User: The feature that stands out on this target, the MobA/MobL protein domain-containing protein from Hyphomicrobiales, is an exposed loop tryptophan beside a pair of aspartates. I want to see how a nanobody can use it. Numbering is sequential along each chain, not an antibody scheme.
Target sequence: MVAMAAYRAGQRLTDERRGIDVDFRRRRGVVHAEILAPEGSADWLLDRETLWNGVERMETRRDAQLAREINMALPYELNADEQLALVRSFVLEQFVSLGMVADIAIHAPVIEKWDDPRNFHAHVLLTMR
Starting nanobody, our first template: QVQLVESGGGLVQAGDSLRLSCAASGRTDDILAMGWFRQAPGKERERVASITTLWDVTDYADSVKGRFTISRDNAKRTLYLQMNTLKPEDTAVYYCAAADRELIDYWGQGTQVTVSS

Backbone model:
């Protein structure tokens, strides 16, 4: 889970269970990363490294599903603020309202070979609660 | 329906800086990506840098990373290329390009950049 969270957010995190650092800061196109948690949640839930290391520590099975992932295409017709609002609203209403903690990341196209500039996505990692 | 006009090219010495400008006019609200390309004599046109109009995501060819900076001024509908530490191999005609949401490409006429040693 820690490596998946680092990859989606384009960040460097320490994987405490494995004793290694995973570093995806070179990943481009990650334009936003944010943790959404239920109102009144402990502050450590809002720290990506602490959250996902904590989730891994609470599960003892090797094959257990520790999180659920949702990938969403975003309308290119929306501006950046509208895309962010859409993702936040959807995640708060559909998942955080049920007590889940959500780690969201917005990925925008990186135009390397003058390819299609319309492919925007949001990745959402959810605790299994 | 989009016109692109480049300016700022010229003759400079190696190590110098230049700033290219590209003025966009017409139906610019539909543009999703802009970029700079260059073509040296006898070579294929290559992408130099790109920027998206949403989130301003940039990308650079390896040969110019750390030396060139793409930017835009949305209010003036202008794209820029700041070229620092110029080398003779940067000599080319530089083209401004834009792509709209229907994937139609628009090109400027080009501006010559010549870097002497």
């Amino acid at each position: 889970m820690v490596a998946m969270a680092a990859y989606r957010a384009g960040q460097r995190l320490t994987d405490e269970r494995r004793g290694i650092d995973v570093d995806f800061r070179r990943r481009r196109g990650v334009v936003h990363a944010e943790i959404l948690a239920p109102e009144g949640s402990a502050d450590w839930l809002l720290d990506r490294e602490t959250l996902w290391n904590g989730v891994e520590r609470m599960e003892t099975r090797r094959d257990a599903q520790l999180a659920r992932e949702i990938n969403m295409a975003l309308p290119y017709e929306l501006n950046a603020d509208e895309q962010l609002a859409l993702v936040r609203s959807f995640v708060l209403e559909q998942f955080v309202s049920l007590g889940m903690v959500a780690d969201i990341a917005i990925h925008a196209p990186v135009i390397e070979k003058w390819d299609d500039p319309r492919n925007f996505h949001a990745h959402v990692l959810l605790t299994m609660r | 329906q989009v016109q692109l006009v480049e300016s700022g090219g010229g003759l400079v010495q190696a190590g110098d800086s230049l700033r290219l400008s590209c003025a966009a006019s017409g139906r610019t609200d539909d543009i999703l990506a802009m970029g700079w390309f260059r073509q040296a004599p006898g070579k294929e046109r290559e992408r130099v840098a790109s920027i998206t109009t949403l989130w301003d995501v940039t990308d650079y060819a390896d040969s110019v990373k750390g030396r060139f900076t793409i930017s835009r001024d949305n209010a003036k509908r202008t794209l820029y290329l700041q070229m620092n530490t110029l080398k003779p191999e940067d000599t080319a005609v530089y083209y401004c390009a834009a792509a709209d949401r229907e994937l139609i490409d628009y090109w400027g006429q080009g501006t010559q950049v010549t870097v002497s040693s």
What does the starting interface look like?

Expert: That tryptophan is the target's W114, in a loop with D115, D116, P117 and R118. The binder's A33, F37, A97 and A99 pack against it, and D105 hydrogen-bonds to it. On the other side, CDR2 sends W55 into a patch formed by the target's V31, H32, A80, I106, A108 and F120, with a hydrogen bond to Q83. D59 forms a salt bridge with R28. Nothing here was tested at the bench: the structures and the effects on binding all come from a model.

User: Start with CDR1. L32 packs on the target's Y76, P117 and R118. Should L32H go into the next round?

Expert: No; it is predicted to undermine binding severely. L32 gives a greasy contact across Y76, P117 and the R118 side chain. With H32, the model can't settle on a placement, so there are no new contacts to read. A plausible reason is that histidine is more polar and fills this spot less well. The template keeps L32.

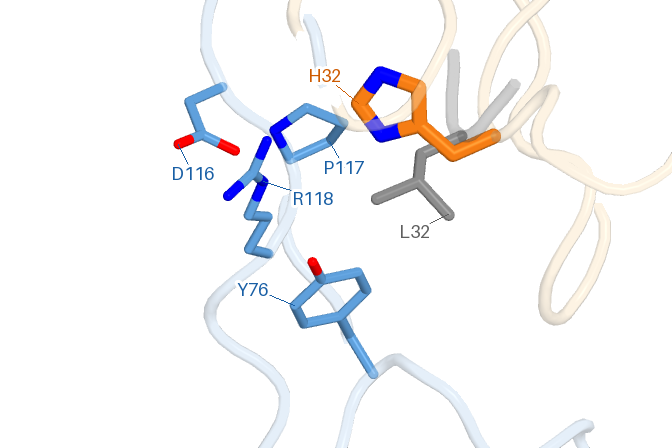
L32H beside the target's Y76, D116, P117 and R118, with the old side chain in gray, the new one in orange and the target in blue. Only one of the repeated predictions is pictured each time, with dashes for its possible hydrogen bonds; some don't hold up in repeat predictions, and the text doesn't count them.

User: Now CDR3. L103 lies against the target's D116, P117 and R118. Does the L103R candidate retain, exceed or fall short of the template's binding?

Expert: It falls far short, by the model's estimate. L103 is an uncharged side chain resting on P117 and its neighbours. R103 yields no trustworthy bound arrangement. D116 might have welcomed a positive charge, but R118 is just as close and would repel it, which may be part of the problem. L103 stays.

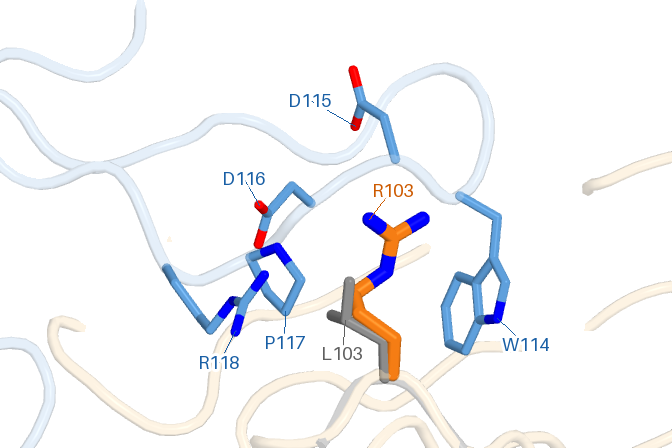
L103R with the target's W114, D115, D116, P117 and R118.

User: G35 is in CDR1, has no side chain, and only grazes the target's W114. How would you characterise the impact of G35M on the bound state?

Expert: The bound state is predicted to be strongly destabilised. The glycine itself contributes little contact, but with M35 the model loses its confident view of the complex. The likely inference is crowding: a long side chain now needs room where there was none. G35 remains in the template.

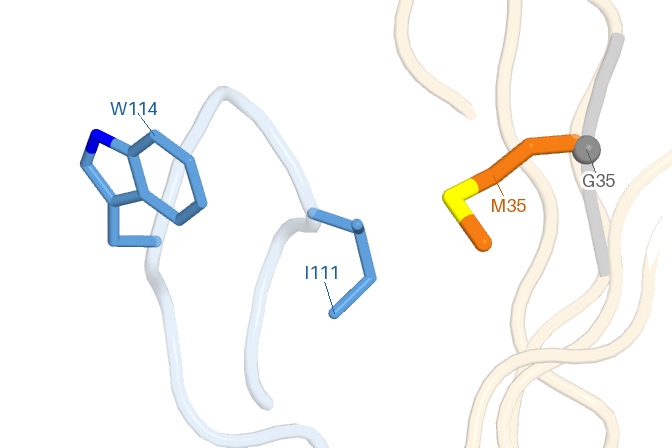
G35M with the target's I111 and W114.

User: D105, in CDR3, hydrogen-bonds to the target's W114. Does D105N raise, lower or preserve binding?

Expert: It preserves it, according to the prediction. N105 keeps the hydrogen bond to W114. Asparagine is about the same size as aspartate but has no charge, which suggests that the polar contact matters more here than the negative charge. With no gain, the mutation is not carried forward.

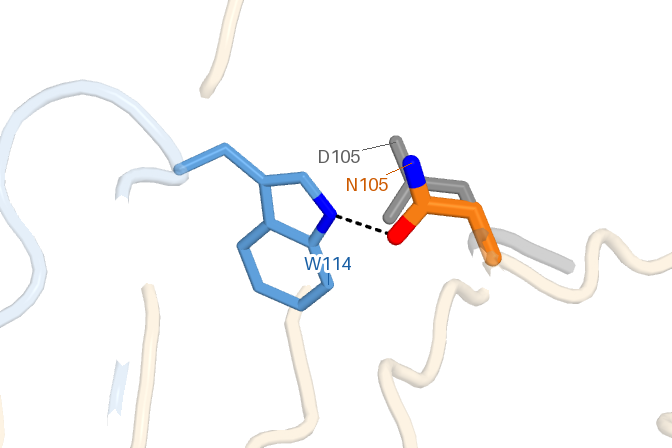
D105N with the target's W114.

User: R101 in CDR3 packs on the target's Y76, and its backbone hydrogen-bonds to R118. Is R101E, a charge reversal, worth taking forward?

Expert: No; it is expected to weaken binding, though not drastically. E101 still packs on Y76 and keeps the backbone hydrogen bond to R118. The one listed loss is elsewhere, where the binder's W55 no longer touches the target's H32. These contacts don't really explain the drop, so the cause stays open. R101 is retained.

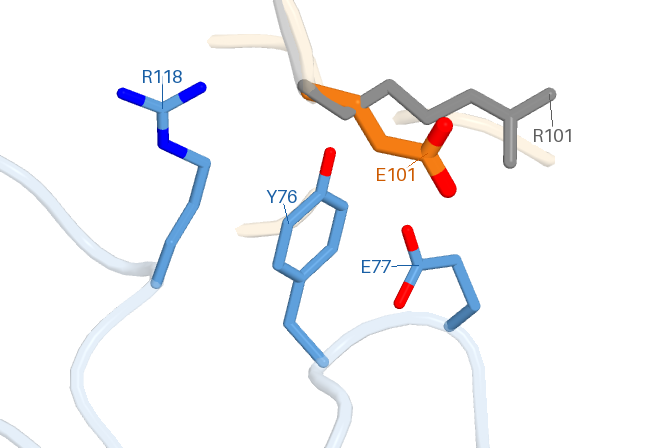
R101E with the target's Y76, E77 and R118.

User: Back to W114. The binder's A99, in CDR3, packs on it with a very small side chain. Where does A99W land relative to the template?

Expert: Well short of it, in the model's ranking. Stacking one aromatic on another sounds attractive, but W99 leaves the model without a reliable pose. The probable issue is bulk, since tryptophan is far larger than alanine and this part of the interface is already occupied. A99 stays for now.

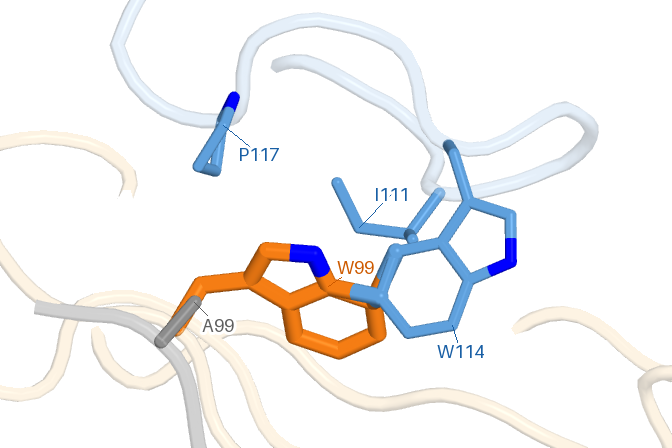
A99W with the target's I111, W114 and P117.

User: Same position, different chemistry: what does A99K do to the bound state?

Expert: The bound state is predicted to be stabilised, a plain improvement. A99 only packed on W114. K99 does that too, adds P117, and its side chain hydrogen-bonds to W114's backbone. The binder's S50 also gains contact with W114, while L103 loses P117. A slim side chain with a polar, charged end seems to suit this spot, next to the target's aspartates, better than a broad ring. A99K joins the template.

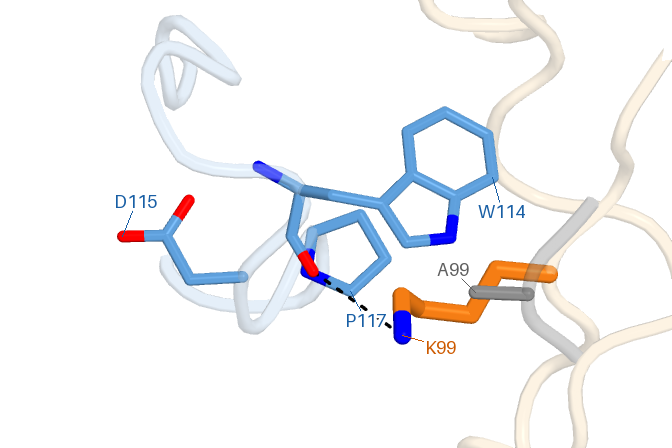
A99K with the target's W114, D115 and P117.

User: On to W55 in CDR2, which fills the patch of V31, H32, A80, I106 and F120 and hydrogen-bonds to Q83. Does W55T raise, lower or preserve binding?

Expert: It lowers it, and the predicted loss is large. T55 reaches only A108 and F120, and the hydrogen bond to Q83 is gone. Nearby, the binder's L54 loses N79 and R101 loses Y76, while V57 picks up G29. Threonine is probably just too small to cover what the tryptophan covered. W55 stays.

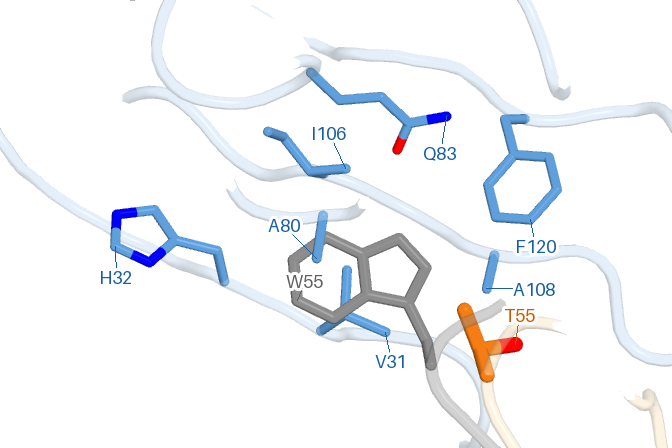
W55T with the target's V31, H32, A80, Q83, I106, A108 and F120.

User: V57, also in CDR2, touches only the target's V110. Should V57W be adopted?

Expert: Yes; it is predicted to improve binding. W57 still packs on V110 and now also covers R28, G29, V31 and A108. Elsewhere, the binder's L54 gains A80 and K99 gains D115. There is a cost: R47 no longer packs on E112, and S50 loses its contacts with I111, including a backbone hydrogen bond. The broad aromatic surface plausibly outweighs those losses. V57W is carried forward with A99K.

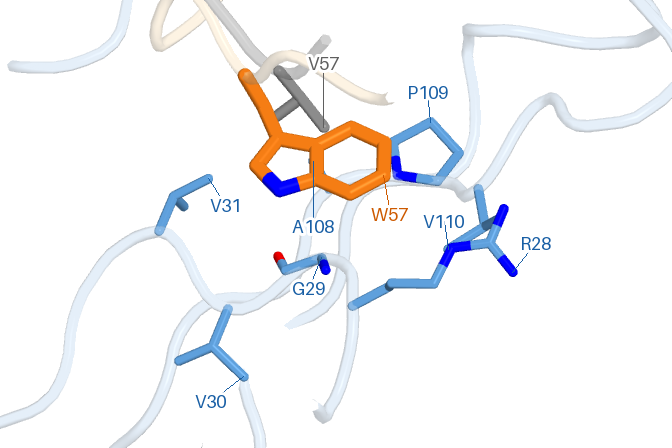
V57W with the target's R28, G29, V30, V31, A108, P109 and V110.

User: Let's revisit G35, near W114, with an aromatic. How does G35F compare with the template?

Expert: It falls far short in the prediction. As with methionine, the model finds no dependable way to dock the candidate. Both replacements are large, so crowding remains the simplest inference, though the missing pose means it can't be seen directly. The glycine is kept.

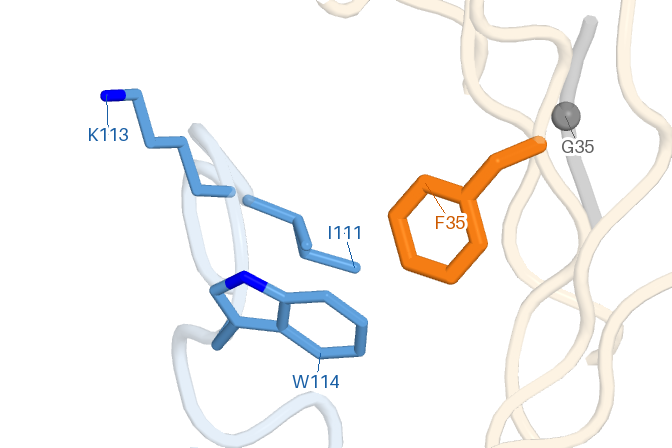
G35F with the target's I111, K113 and W114.

User: And D105 again, the hydrogen-bonding partner of W114. What would D105F do to the bound state?

Expert: It is predicted to destabilise it badly. Phenylalanine's side chain can't make an ordinary hydrogen bond like the one D105 makes, and the modelled complex is no longer well defined. Asparagine kept that bond and held its ground, so losing the polar group is a reasonable suspect, with added bulk as another. D105 stays.

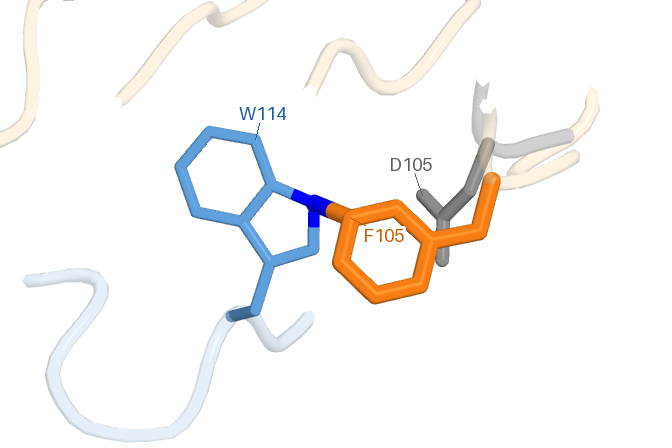
D105F with the target's W114.

User: L54 sits in CDR2 on the target's N79, A80 and F120. L54I keeps the size and the greasiness and changes only the branching. Higher, lower or the same?

Expert: Higher, by the model's reckoning, and plainly so. I54 keeps N79, A80 and F120 and adds Y76. The chemistry is nearly identical, so the different shape may simply fit this surface better; the added contact is modest evidence for that. L54I joins A99K and V57W in the template.

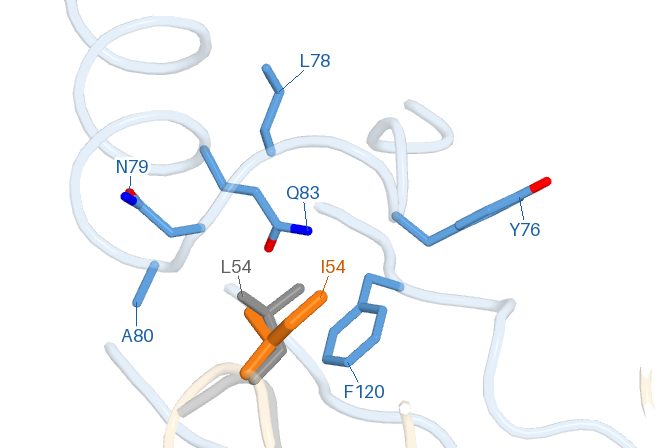
L54I with the target's Y76, L78, N79, A80, Q83 and F120.

User: R101 packs on Y76 and was tried as glutamate. Is R101K, which keeps the positive charge, one to advance?

Expert: Optional; predicted binding seems unaffected. K101 still packs on Y76, and its backbone still hydrogen-bonds to R118. Lysine holding level where glutamate lost ground hints that a positive charge is preferred here, although the listed contacts don't show why. The template keeps R101.

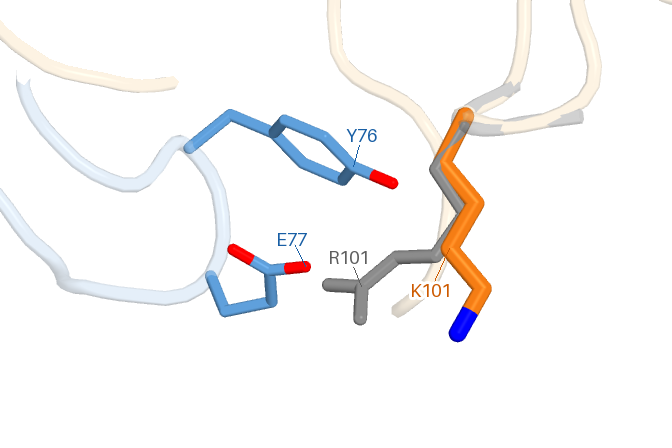
R101K with the target's Y76 and E77.

User: S50, in CDR2, now only brushes the target's I111 and W114. Does S50D match, beat or trail the template?

Expert: It matches it, as far as the model can tell. D50 packs more firmly on both I111 and W114, yet no predicted benefit follows. One possible reason is that a charged group gains little against such largely nonpolar neighbours. S50 is left in place.

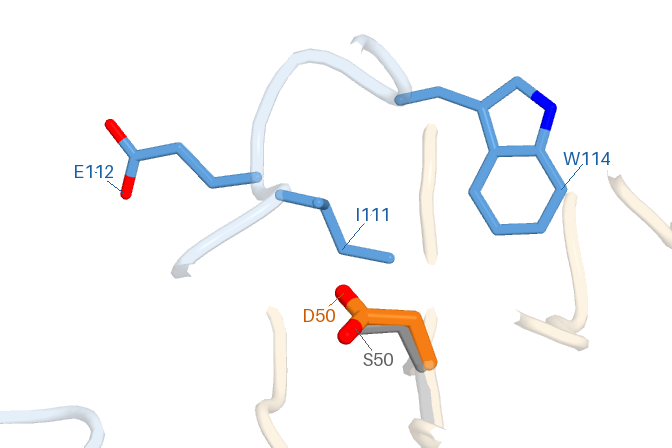
S50D with the target's I111, E112 and W114.

User: T52 is its CDR2 neighbour, lightly touching A108, P109 and F120. How would T52V affect the bound state?

Expert: It should leave it essentially unaltered, on the model's evidence. V52 packs on I111 and F120, trading a polar group for a greasy one of similar size. The extra packing doesn't translate into a better ranking, and the contacts don't say why. T52 stays.

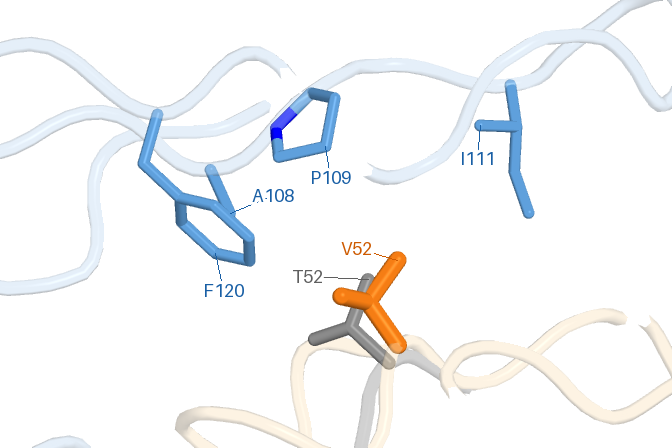
T52V with the target's A108, P109, I111 and F120.

User: So which design comes out on top?

Expert: The template carrying A99K, V57W and L54I. It is predicted to bind far better than the starting nanobody, and its modelled interface is confident. Whether it binds in reality is unknown.
Final nanobody: QVQLVESGGGLVQAGDSLRLSCAASGRTDDILAMGWFRQAPGKERERVASITTIWDWTDYADSVKGRFTISRDNAKRTLYLQMNTLKPEDTAVYYCAAKDRELIDYWGQGTQVTVSS

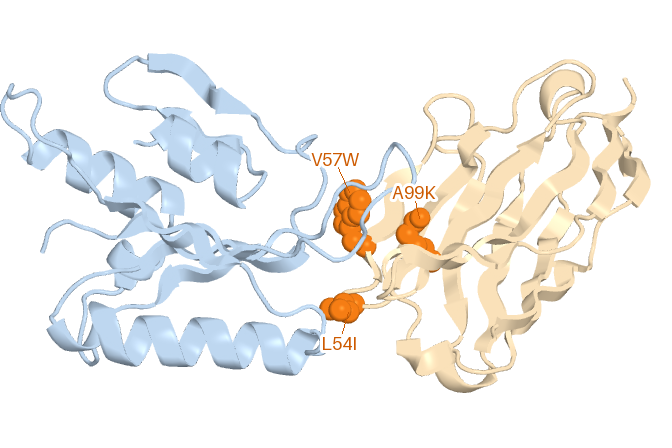
The whole final complex, with the target in pale blue, the binder in pale orange and the side chains that differ from the start as orange spheres.

User: What does this target want from a binder, then?

Expert: The predictions favor holding it at two places. Around W114, they favor a polar side chain at 105, where D and N both keep the hydrogen bond and F fails, and a slim, positively charged one at 99, where K beats A and W fails. Position 35 is best left as glycine, since both large replacements did badly; small ones are untried.

Along Y76, P117 and R118, L32 and L103 should stay greasy, judging by the one polar or charged swap tried at each. Position 101 accepts R or K but not E.

At the second place, CDR2 supplies the bulk. W55 fills the patch by Q83, and threonine is too little there. W57 spreads over the loop from R28 to V31 and over V110, while I54 covers Y76, N79, A80 and F120. Positions 50 and 52 tolerate the changes tried but offer no predicted gain.

The things to avoid are bulk beside W114 where space looks tight, loss of the hydrogen bond at 105, and a shrunken side chain at 55. More contact alone is no guarantee, as S50D and T52V show.